# Editing a minibinder against a TetR family regulator

A protein surface that mixes nonpolar patches with charged side chains poses a double problem: a binder must cover the patches without stranding any charge away from water or a partner. This largely helical site, on a TetR family transcriptional regulator from Nakamurella, posed that problem to an 87-residue minibinder.

Target sequence: MHVVAPGGLREAKKKATREQLTSAARRLTLEHGLDAVTVEMICLEVGVSVRTFHNYFPTKDDALAGDQPTFGDEAAARRFVAGGPTGALLPDLLELMDPSATVQDVDRAELHLAHAVVLREPRVLARQLAHAMAQEDRIAGLIAERRSLPAADAACRTVSAVALAILRRSVTDWVTADDDSPLRPHLDAGLAVAMTELGPDPTASREPSPVCPTTQERP

Starting binder: MSSGSFSSKSFAILQFFFQFFIQQNFKLALSNPNASDDDVNDLFNSFIDLYDKMYDVLDNDDDDSREKLKDIQDDLDDVIDDFIRAR

Folding the sequences together gives this model.
Amino acid sequence: MHVVAPGGLREAKKKATREQLTSAARRLTLEHGLDAVTVEMICLEVGVSVRTFHNYFPTKDDALAGDQPTFGDEAAARRFVAGGPTGALLPDLLELMDPSATVQDVDRAELHLAHAVVLREPRVLARQLAHAMAQEDRIAGLIAERRSLPAADAACRTVSAVALAILRRSVTDWVTADDDSPLRPHLDAGLAVAMTELGPDPTASREPSPVCPTTQERP
Amino acid sequence: MSSGSFSSKSFAILQFFFQFFIQQNFKLALSNPNASDDDVNDLFNSFIDLYDKMYDVLDNDDDDSREKLKDIQDDLDDVIDDFIRAR
């Protein structure tokens, strides 16, 4: 019987099943080595069918890697492509790239399993790095889509590179902060510095009060 | 006392960014036509070692954890800079 819950219950059960499959894949891999682990073994451990497994993961390697953070969920990506939330490209892009909304709390025991798996099976780190590359490519693609381009051009890649530099600096500031502040204020501060230091130079206009929006305003 | 305990959410965000910054450096290294497969494998092993160090700092969380994370972040940059200069 399908019951339409307040929206959270079905997603919570799907999340729990995904987590159980990942945890089983990790435990079995640490016990047997990755090549000896089958989808059937994982399914038996969790008590689900192979068909159910494939509703969550294409392969055992995907289950082993688990959910990886993304730059924005699908709703955030659609808002960005539509020109939101503010209409200013760089602020909107940095909001998309803040993983705080998509990163879930993870049990410390599961963090230990994930770490041990990477050390035992280094190709898991390689898969995680491939996922990170896919996120970078996704960002460039979303910029192109927002601009109604069929593919990312040099300008899209340049904007992405600038956003990544601000992000990297902001994370460094966050790590070195002498407090337990969240990431978002550091992103906001990094953006503000970039806009002040890299925006139109207040001294670049040698003419008195250029009111025309042409070549004198160098956007 | 300069730093507090990292929440599980902050831990996960920092791991994501650390993996992401490793990926950016690895992508740069792979674009170098002078790098051998052995050079790339050595670089990958250096990144595994830094990943392990980062995890240990986050897991053992003490008064200087934030300073240690900064040092690891600097080491990540140094590993790629040394790789580039050697080529």
């Amino acid at each position: 019987m399908h019951v339409v819950a307040p929206g959270g219950l079905r997603e919570a059960k799907k999340k729990a099943t995904r987590e159980q499959l990942t945890s089983a894949a990790r435990r079995l891999t640490l016990e047997h080595g990755l090549d000896a682990v089958t989808v059937e073994m994982i399914c038996l451990e969790v008590g689900v069918s192979v068909r159910t497994f494939h509703n969550y993961f294409p392969t055992k390697d995907d289950a082993l890697a688990g959910d990886q953070p993304t730059f924005g969920d699908e709703a955030a990506a659609r808002r960005f492509v539509a020109g939101g939330p503010t209409g200013a490209l760089l602020p909107d892009l940095l909001e998309l790239m803040d993983p705080s909304a998509t990163v879930q709390d993870v049990d410390r025991a599961e963090l230990h399993l994930a770490h041990a798996v990477v050390l035992r099976e280094p190709r898991v780190l390689a898969r995680q790095l491939a996922h990170a590359m896919a996120q970078e490519d996704r960002i460039a693609g979303l910029i192109a889509e927002r601009r109604s381009l069929p593919a990312a051009d040099a300008a899209c890649r340049t904007v992405s590179a600038v956003a990544l530099a601000i992000l990297r600096r902001s994370v460094t500031d966050w790590v070195t902060a002498d407090d337990d502040s969240p990431l978002r204020p550091h992103l906001d501060a990094g953006l503000a510095v970039a806009m002040t230091e890299l925006g139109p130079d207040p001294t670049a206009s040698r003419e008195p009060s250029p009111v025309c929006p042409t070549t004198q305003e160098r956007p | 006392m300069s730093s507090g305990s990292f929440s599980s959410k902050s831990f996960a965000i920092l791991q994501f960014f650390f993996q992401f910054f490793i990926q950016q450096n690895f992508k740069l290294a792979l674009s170098n036509p002078n790098a051998s497969d052995d050079d790339v494998n050595d670089l990958f092993n250096s990144f595994i070692d830094l990943y392990d160090k980062m995890y240990d700092v986050l897991d053992n969380d003490d008064d200087d954890s934030r300073e240690k994370l900064k040092d690891i972040q600097d080491d990540l940059d140094d590993v790629i800079d040394d790789f580039i200069r050697a080529r």

All structures and outcomes here were predicted by computation, and none was measured. Each round edited the current lead, meaning the best binder so far.

## Round 1: phenylalanine 44 to isoleucine, tyrosine 55 to asparagine

With these edits, predicted affinity fell below that of the starting design. Binder Phe44 had lain against target Pro122, Leu125, Ala126 and Leu129, whereas isoleucine only grazed Leu125. Binder Asn55 lost tyrosine's contact with target Leu111 and its hydrogen bonding to His112. Removing either ring could explain the loss.

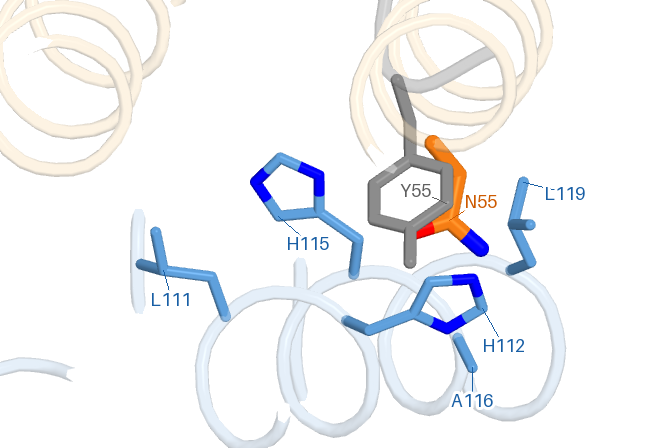
Tyrosine 55 to asparagine, with the old side chain gray, the new one orange, and target residues including Leu111, His112 and His115 blue. These views use one predicted model apiece and draw its polar contacts as dashes; only those that persist from model to model count as bonds in the text.

## Round 2: glutamine 19 to asparagine, isoleucine 48 to glutamate

In this variant, the modelled interaction was disfavoured. The shorter binder Asn19 lost the hydrogen bond to target Gln128. Binder Glu48 gave up packing against target Pro122 and brought a charge near nonpolar side chains. The starting design remained the current lead.

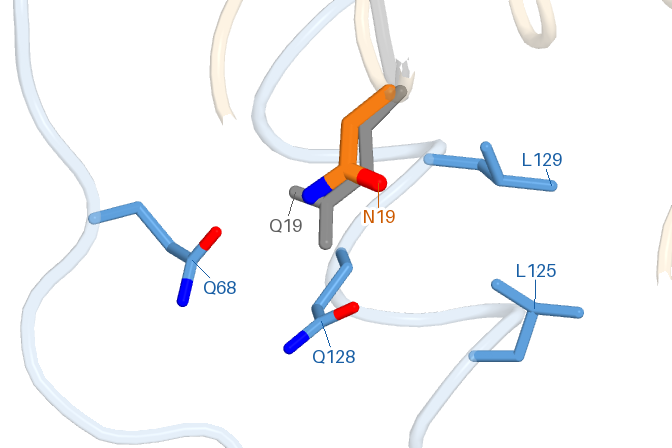
Glutamine 19 to asparagine, near target Gln68, Gln128 and Leu129.

## Round 3: serine 8 to aspartate, glutamine 73 to phenylalanine

The predicted outcome was a gain of affinity, and both edits were carried forward. Neither original residue had made much contact. Binder Asp8 now formed a salt bridge with target Arg108, while binder Phe73 rested on target Val175. Charge pairing, nonpolar burial or both may have helped.

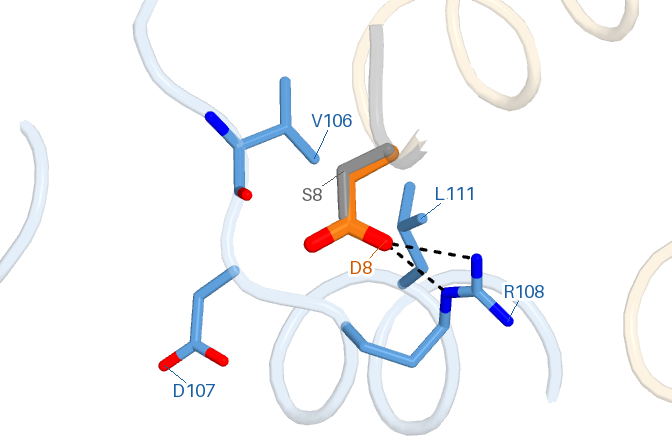
Serine 8 to aspartate, near target Val106 and Arg108.

## Round 4: isoleucine 13 to serine, tyrosine 55 to leucine

The modelled complex suggested looser binding than for the current lead, and the pair was dropped. Binder Ser13 still met target Trp174 but no longer reached Ser100 or Val103. Binder Leu55 kept tyrosine's packing partners but lost the hydrogen bonding to target His112.

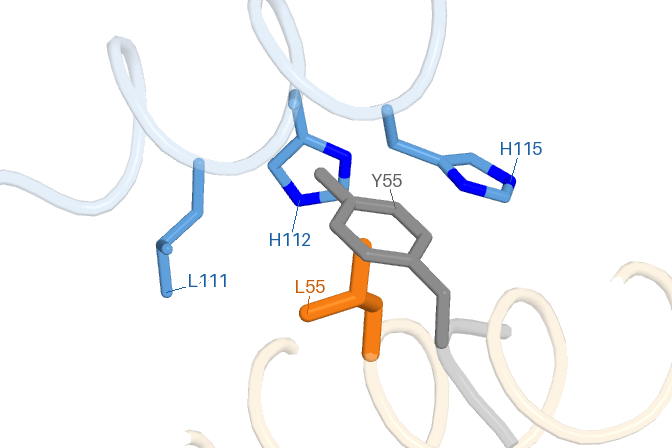
Tyrosine 55 to leucine, beside target Leu111, His112 and His115.

## Round 5: phenylalanine 20 to lysine, aspartate 59 to isoleucine

Following these edits, the target was predicted to be bound about as well as by the current lead, which stayed. Binder Lys20 left target Ala132, Glu136 and Leu164, but kept Phe71 and hydrogen-bonded to the Pro69 backbone. Binder Ile59 traded a salt bridge to target Arg108 for packing. Gains may have offset losses.

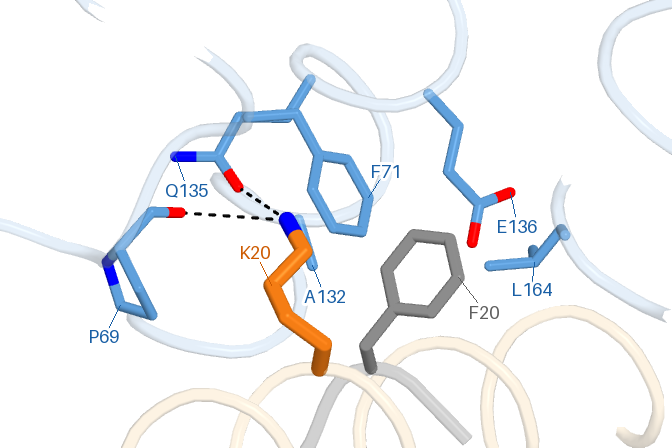
Phenylalanine 20 to lysine, among target Pro69, Phe71, Ala132 and Leu164.

## Round 6: phenylalanine 17 to leucine, glutamine 23 to glycine

This variant was computed to bind more tightly and became the current lead. Binder Leu17 kept target Pro99 and Leu167, released Val171 and Leu183, and reached Phe71. Binder Gly23 largely withdrew from target Leu129, Ala132 and Met133. Leucine may have fitted its nonpolar surroundings better, but the contacts did not clearly explain the gain.

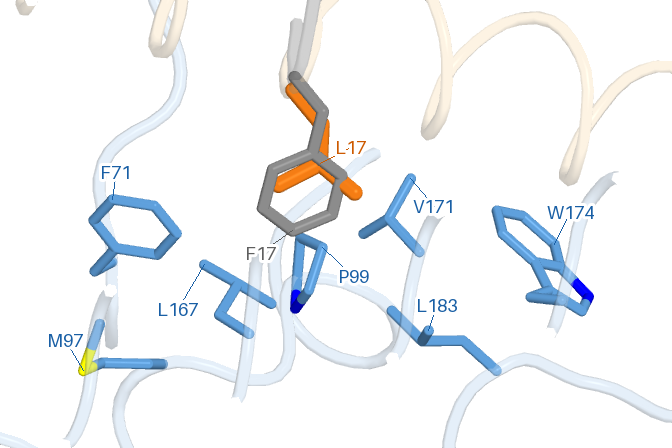
Phenylalanine 17 to leucine, among target Phe71, Pro99, Leu167 and Val171.

## Round 7: phenylalanine 16 to glutamate, glutamine 24 to histidine

When the binder carried this pair, predicted affinity held roughly steady, and the current lead stood. Binder Glu16 retained target Pro69 but lost Phe71, Pro99 and Val103. Binder His24 gained a hydrogen bond to target Glu136 and contact with Leu164, possibly compensating.

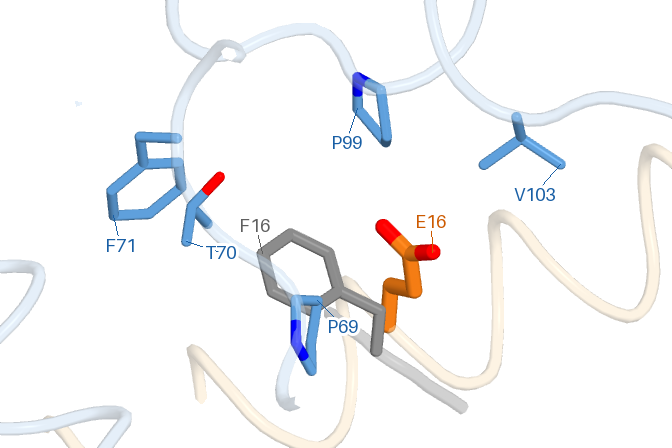
Phenylalanine 16 to glutamate, near target Pro69, Phe71, Pro99 and Val103.

## Round 8: glycine 4 to arginine, glutamine 24 to histidine, tyrosine 55 to phenylalanine

Under these edits, the predicted interaction was favoured, and all three were kept. Binder His24 again hydrogen-bonded to target Glu136, while binder Arg4 only brushed target Asp178. Binder Phe55 preserved packing with target Leu111, His112 and His115. The tyrosine had already lost its hydrogen bonds in the current lead, so its hydroxyl was plausibly dispensable. No single edit could be credited.

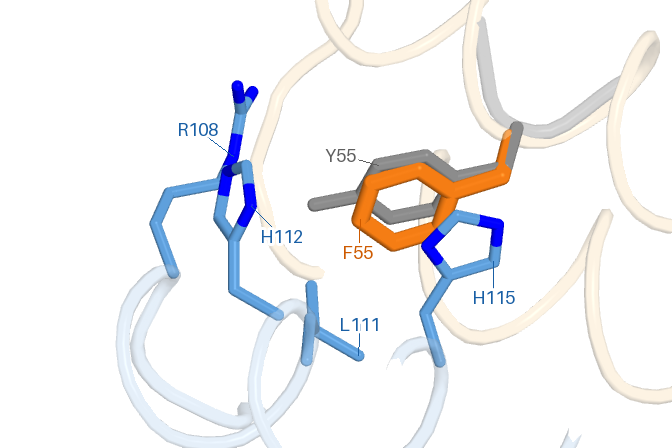
Tyrosine 55 to phenylalanine, beside target Leu111, His112 and His115.

## Round 9: phenylalanine 11 to glutamine, phenylalanine 20 to lysine, lysine 27 to phenylalanine

The prediction was a loss of affinity, so none was kept. Binder Gln11 hydrogen-bonded to target Arg108 but lost Leu111, and binder Phe27 forfeited a salt bridge to target Asp137. Binder Lys20 lost target Glu136 and Leu164. Its tolerance in round 5 suggested that the accompanying edits mattered.

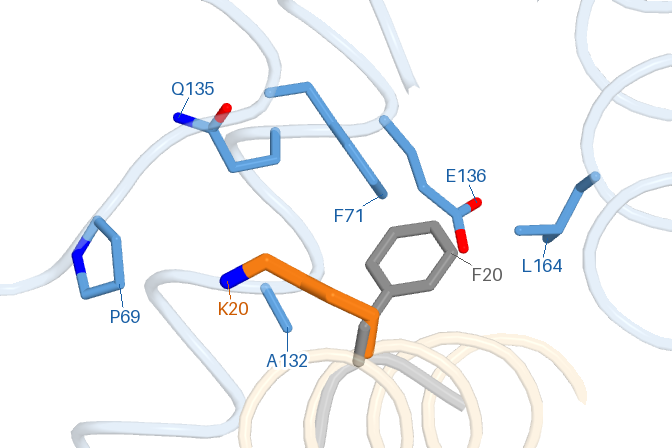
Phenylalanine 20 to lysine, near target Phe71, Ala132 and Gln135.

## Round 10: phenylalanine 16 to glutamate, phenylalanine 20 to aspartate

Modelling suggested that this pair loosened binding, and it was discarded. Binder Glu16 retained only target Pro69 and Pro99, and binder Asp20 only target Phe71. Carboxylates are costly to remove from water, so they probably made poor substitutes for neighbouring rings on this largely nonpolar patch.

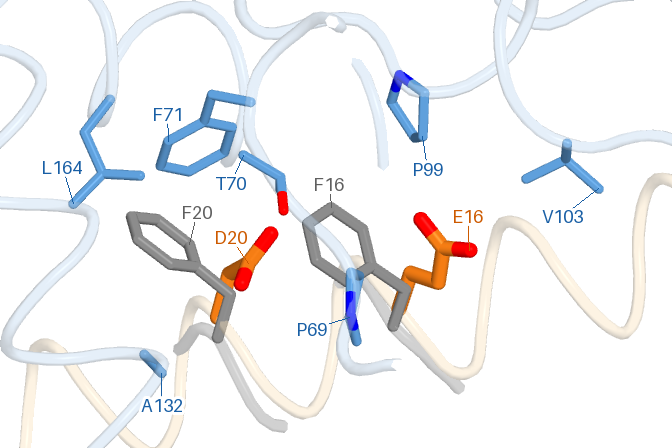
Phenylalanine 16 to glutamate and phenylalanine 20 to aspartate, near target Pro69, Phe71 and Pro99.

## Round 11: phenylalanine 16 to tyrosine, phenylalanine 21 to lysine, phenylalanine 73 to arginine

After these edits, the target was expected to be bound less well, and the current lead stayed. Binder Tyr16 hydrogen-bonded to the target Pro69 backbone, and binder Arg73 to target Thr172. However, the binder's rings at 21 and 73 had together covered target Leu167, Arg168 and Val171, and binder Lys21 found no stable partner. New positive charges near target Arg168 may also have hurt.

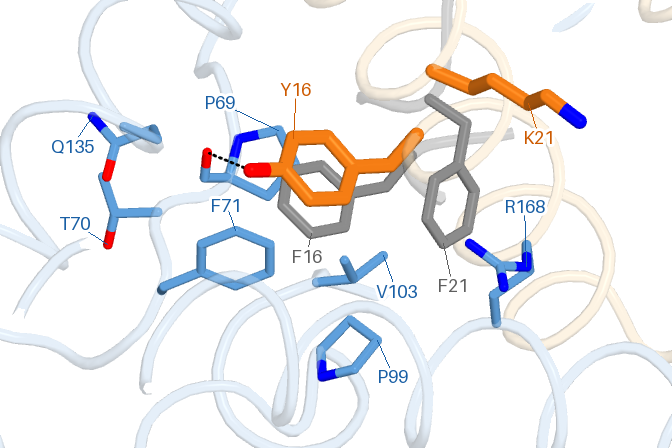
Phenylalanine 16 to tyrosine and phenylalanine 21 to lysine, with target Pro69, Phe71 and Arg168.

## Round 12: leucine 17 to isoleucine, phenylalanine 20 to aspartate, leucine 69 to phenylalanine

This variant was predicted to bind far less tightly than the current lead and was rejected. Binder Asp20 again held only target Phe71. Yet binder Ile17 kept leucine's partners and added target Val171, and binder Phe69 stayed on target Val175. The contacts left the size of the drop unexplained.

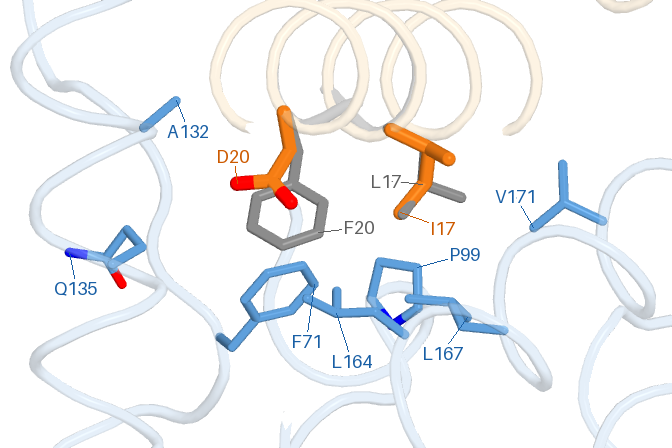
Leucine 17 to isoleucine and phenylalanine 20 to aspartate, among target Phe71, Leu164 and Leu167.

## Round 13: serine 10 to glutamate, isoleucine 48 to leucine

With this pair, computed affinity stayed about level, and neither edit was adopted. Binder Glu10 lay against target Trp174 as serine had. Binder Leu48 kept target Pro122 and added Leu125, a reminder that extra contact need not improve a design.

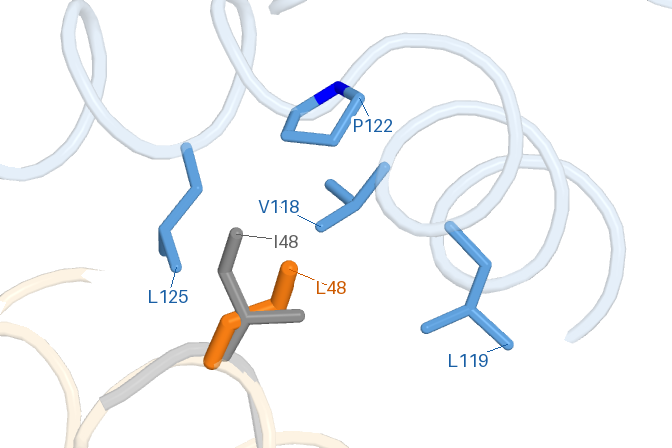
Isoleucine 48 to leucine, beside target Pro122 and Leu125.

## Round 14: phenylalanine 26 to tyrosine, tyrosine 51 to methionine, phenylalanine 73 to glutamine

The modelled interaction was disfavoured under these edits, which were dropped. Binder Tyr26 gained target Leu129, but binder Met51 left target His115 and Val118 for Leu125. Binder Gln73 exchanged target Arg168 and Val171 for a hydrogen bond to Thr172. Arginine had done likewise in round 11, suggesting that this bond was a poor trade for ring packing.

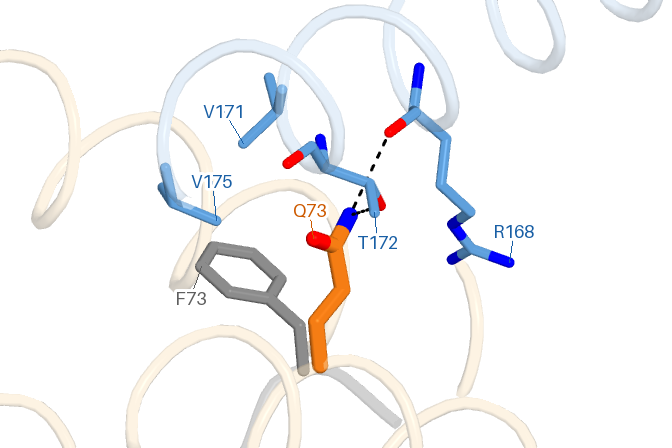
Phenylalanine 73 to glutamine, near target Arg168, Val171 and Thr172.

## Round 15: phenylalanine 11 to isoleucine, phenylalanine 16 to glutamate

The predicted outcome was essentially unchanged affinity, leaving the current lead in place. Binder Ile11 moved from target Arg108 and Leu111 to Val106, while binder Glu16 kept only target Pro69 and Val103. The contacts did not show why losing both rings cost so little.

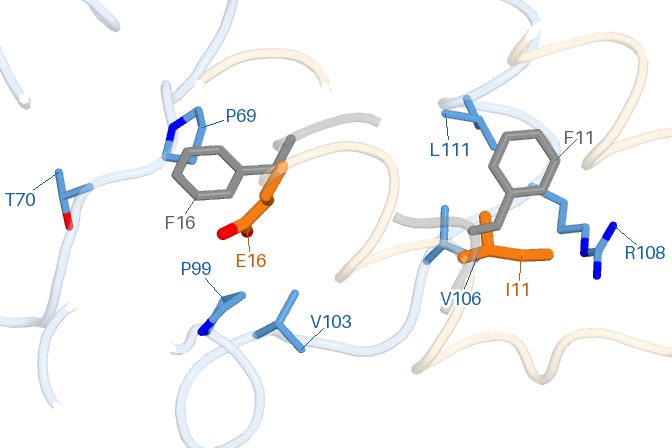
Phenylalanine 11 to isoleucine and phenylalanine 16 to glutamate, with target Pro69, Val103, Val106 and Arg108.

## Round 16: phenylalanine 20 to aspartate, phenylalanine 26 to leucine

The modelled complex pointed to looser binding, and the pair was set aside. Binder Leu26 made firmer contact with target Met133, but binder Asp20 lost target Ala132, Glu136 and Leu164. Lost packing and repulsion from target Glu136 were plausible causes.

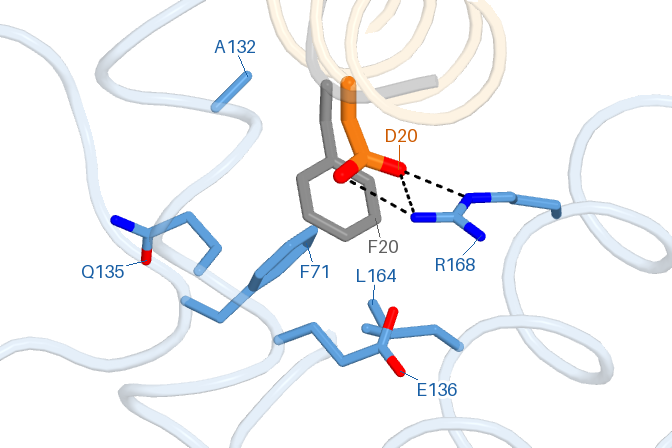
Phenylalanine 20 to aspartate, among target Phe71, Ala132, Glu136 and Leu164.

## Round 17: isoleucine 13 to glutamine, phenylalanine 20 to aspartate

Following these edits, predicted binding was worse than for the current lead, which was retained. Binder Gln13 kept target Val103 and Trp174 and swapped Ser100 for Pro99. Binder Asp20 once more held only target Phe71. Every variant carrying this aspartate fared worse, although it was never tested alone.

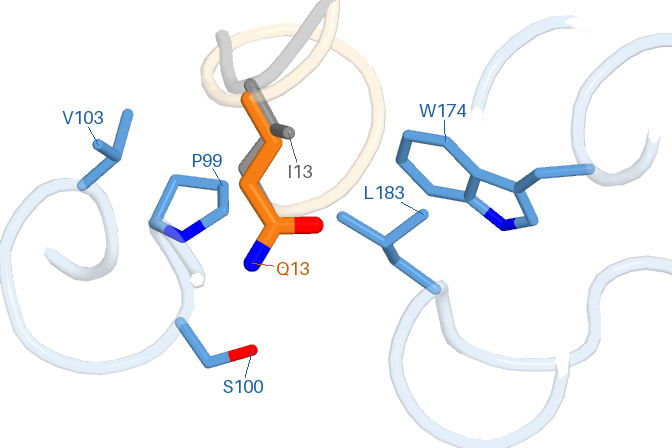
Isoleucine 13 to glutamine, near target Pro99, Val103 and Trp174.

## The final design

The round 8 design was best overall, with far better predicted binding than the start. It carried Arg4, Asp8, Leu17, Gly23, His24, Phe55 and Phe73.

Final binder: MSSRSFSDKSFAILQFLFQFFIGHNFKLALSNPNASDDDVNDLFNSFIDLYDKMFDVLDNDDDDSREKLKDIFDDLDDVIDDFIRAR

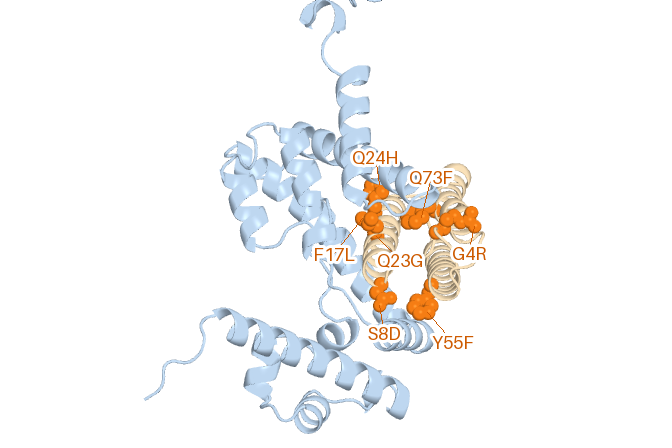
The final complex, with the target pale blue, the binder pale orange, and side chains that differ from the start as orange spheres.

## What this target wants from a binder

The predictions favoured a nonpolar face on the binder's first helix, with Ile13 against target Val103 and Trp174, Leu17 against target Phe71, Pro99 and Leu167, and Phe20 against target Phe71, Ala132 and Leu164. On the other helices, they favoured rings at binder positions 44, 51, 55 and 73. Around this packing, the best design paired binder Asp8 with target Arg108, binder His24 with target Glu136, and binder Lys27 with target Asp137.

The clearest thing to avoid was aspartate at binder position 20, although the longer, positive lysine was tolerated once. Polar replacements at binder positions 13, 21, 48, 55 and 73 also appeared only in poorer variants, whereas positions 10, 11 and 16 could accept some change. Because edits always came in combination, each of these preferences remained an inference.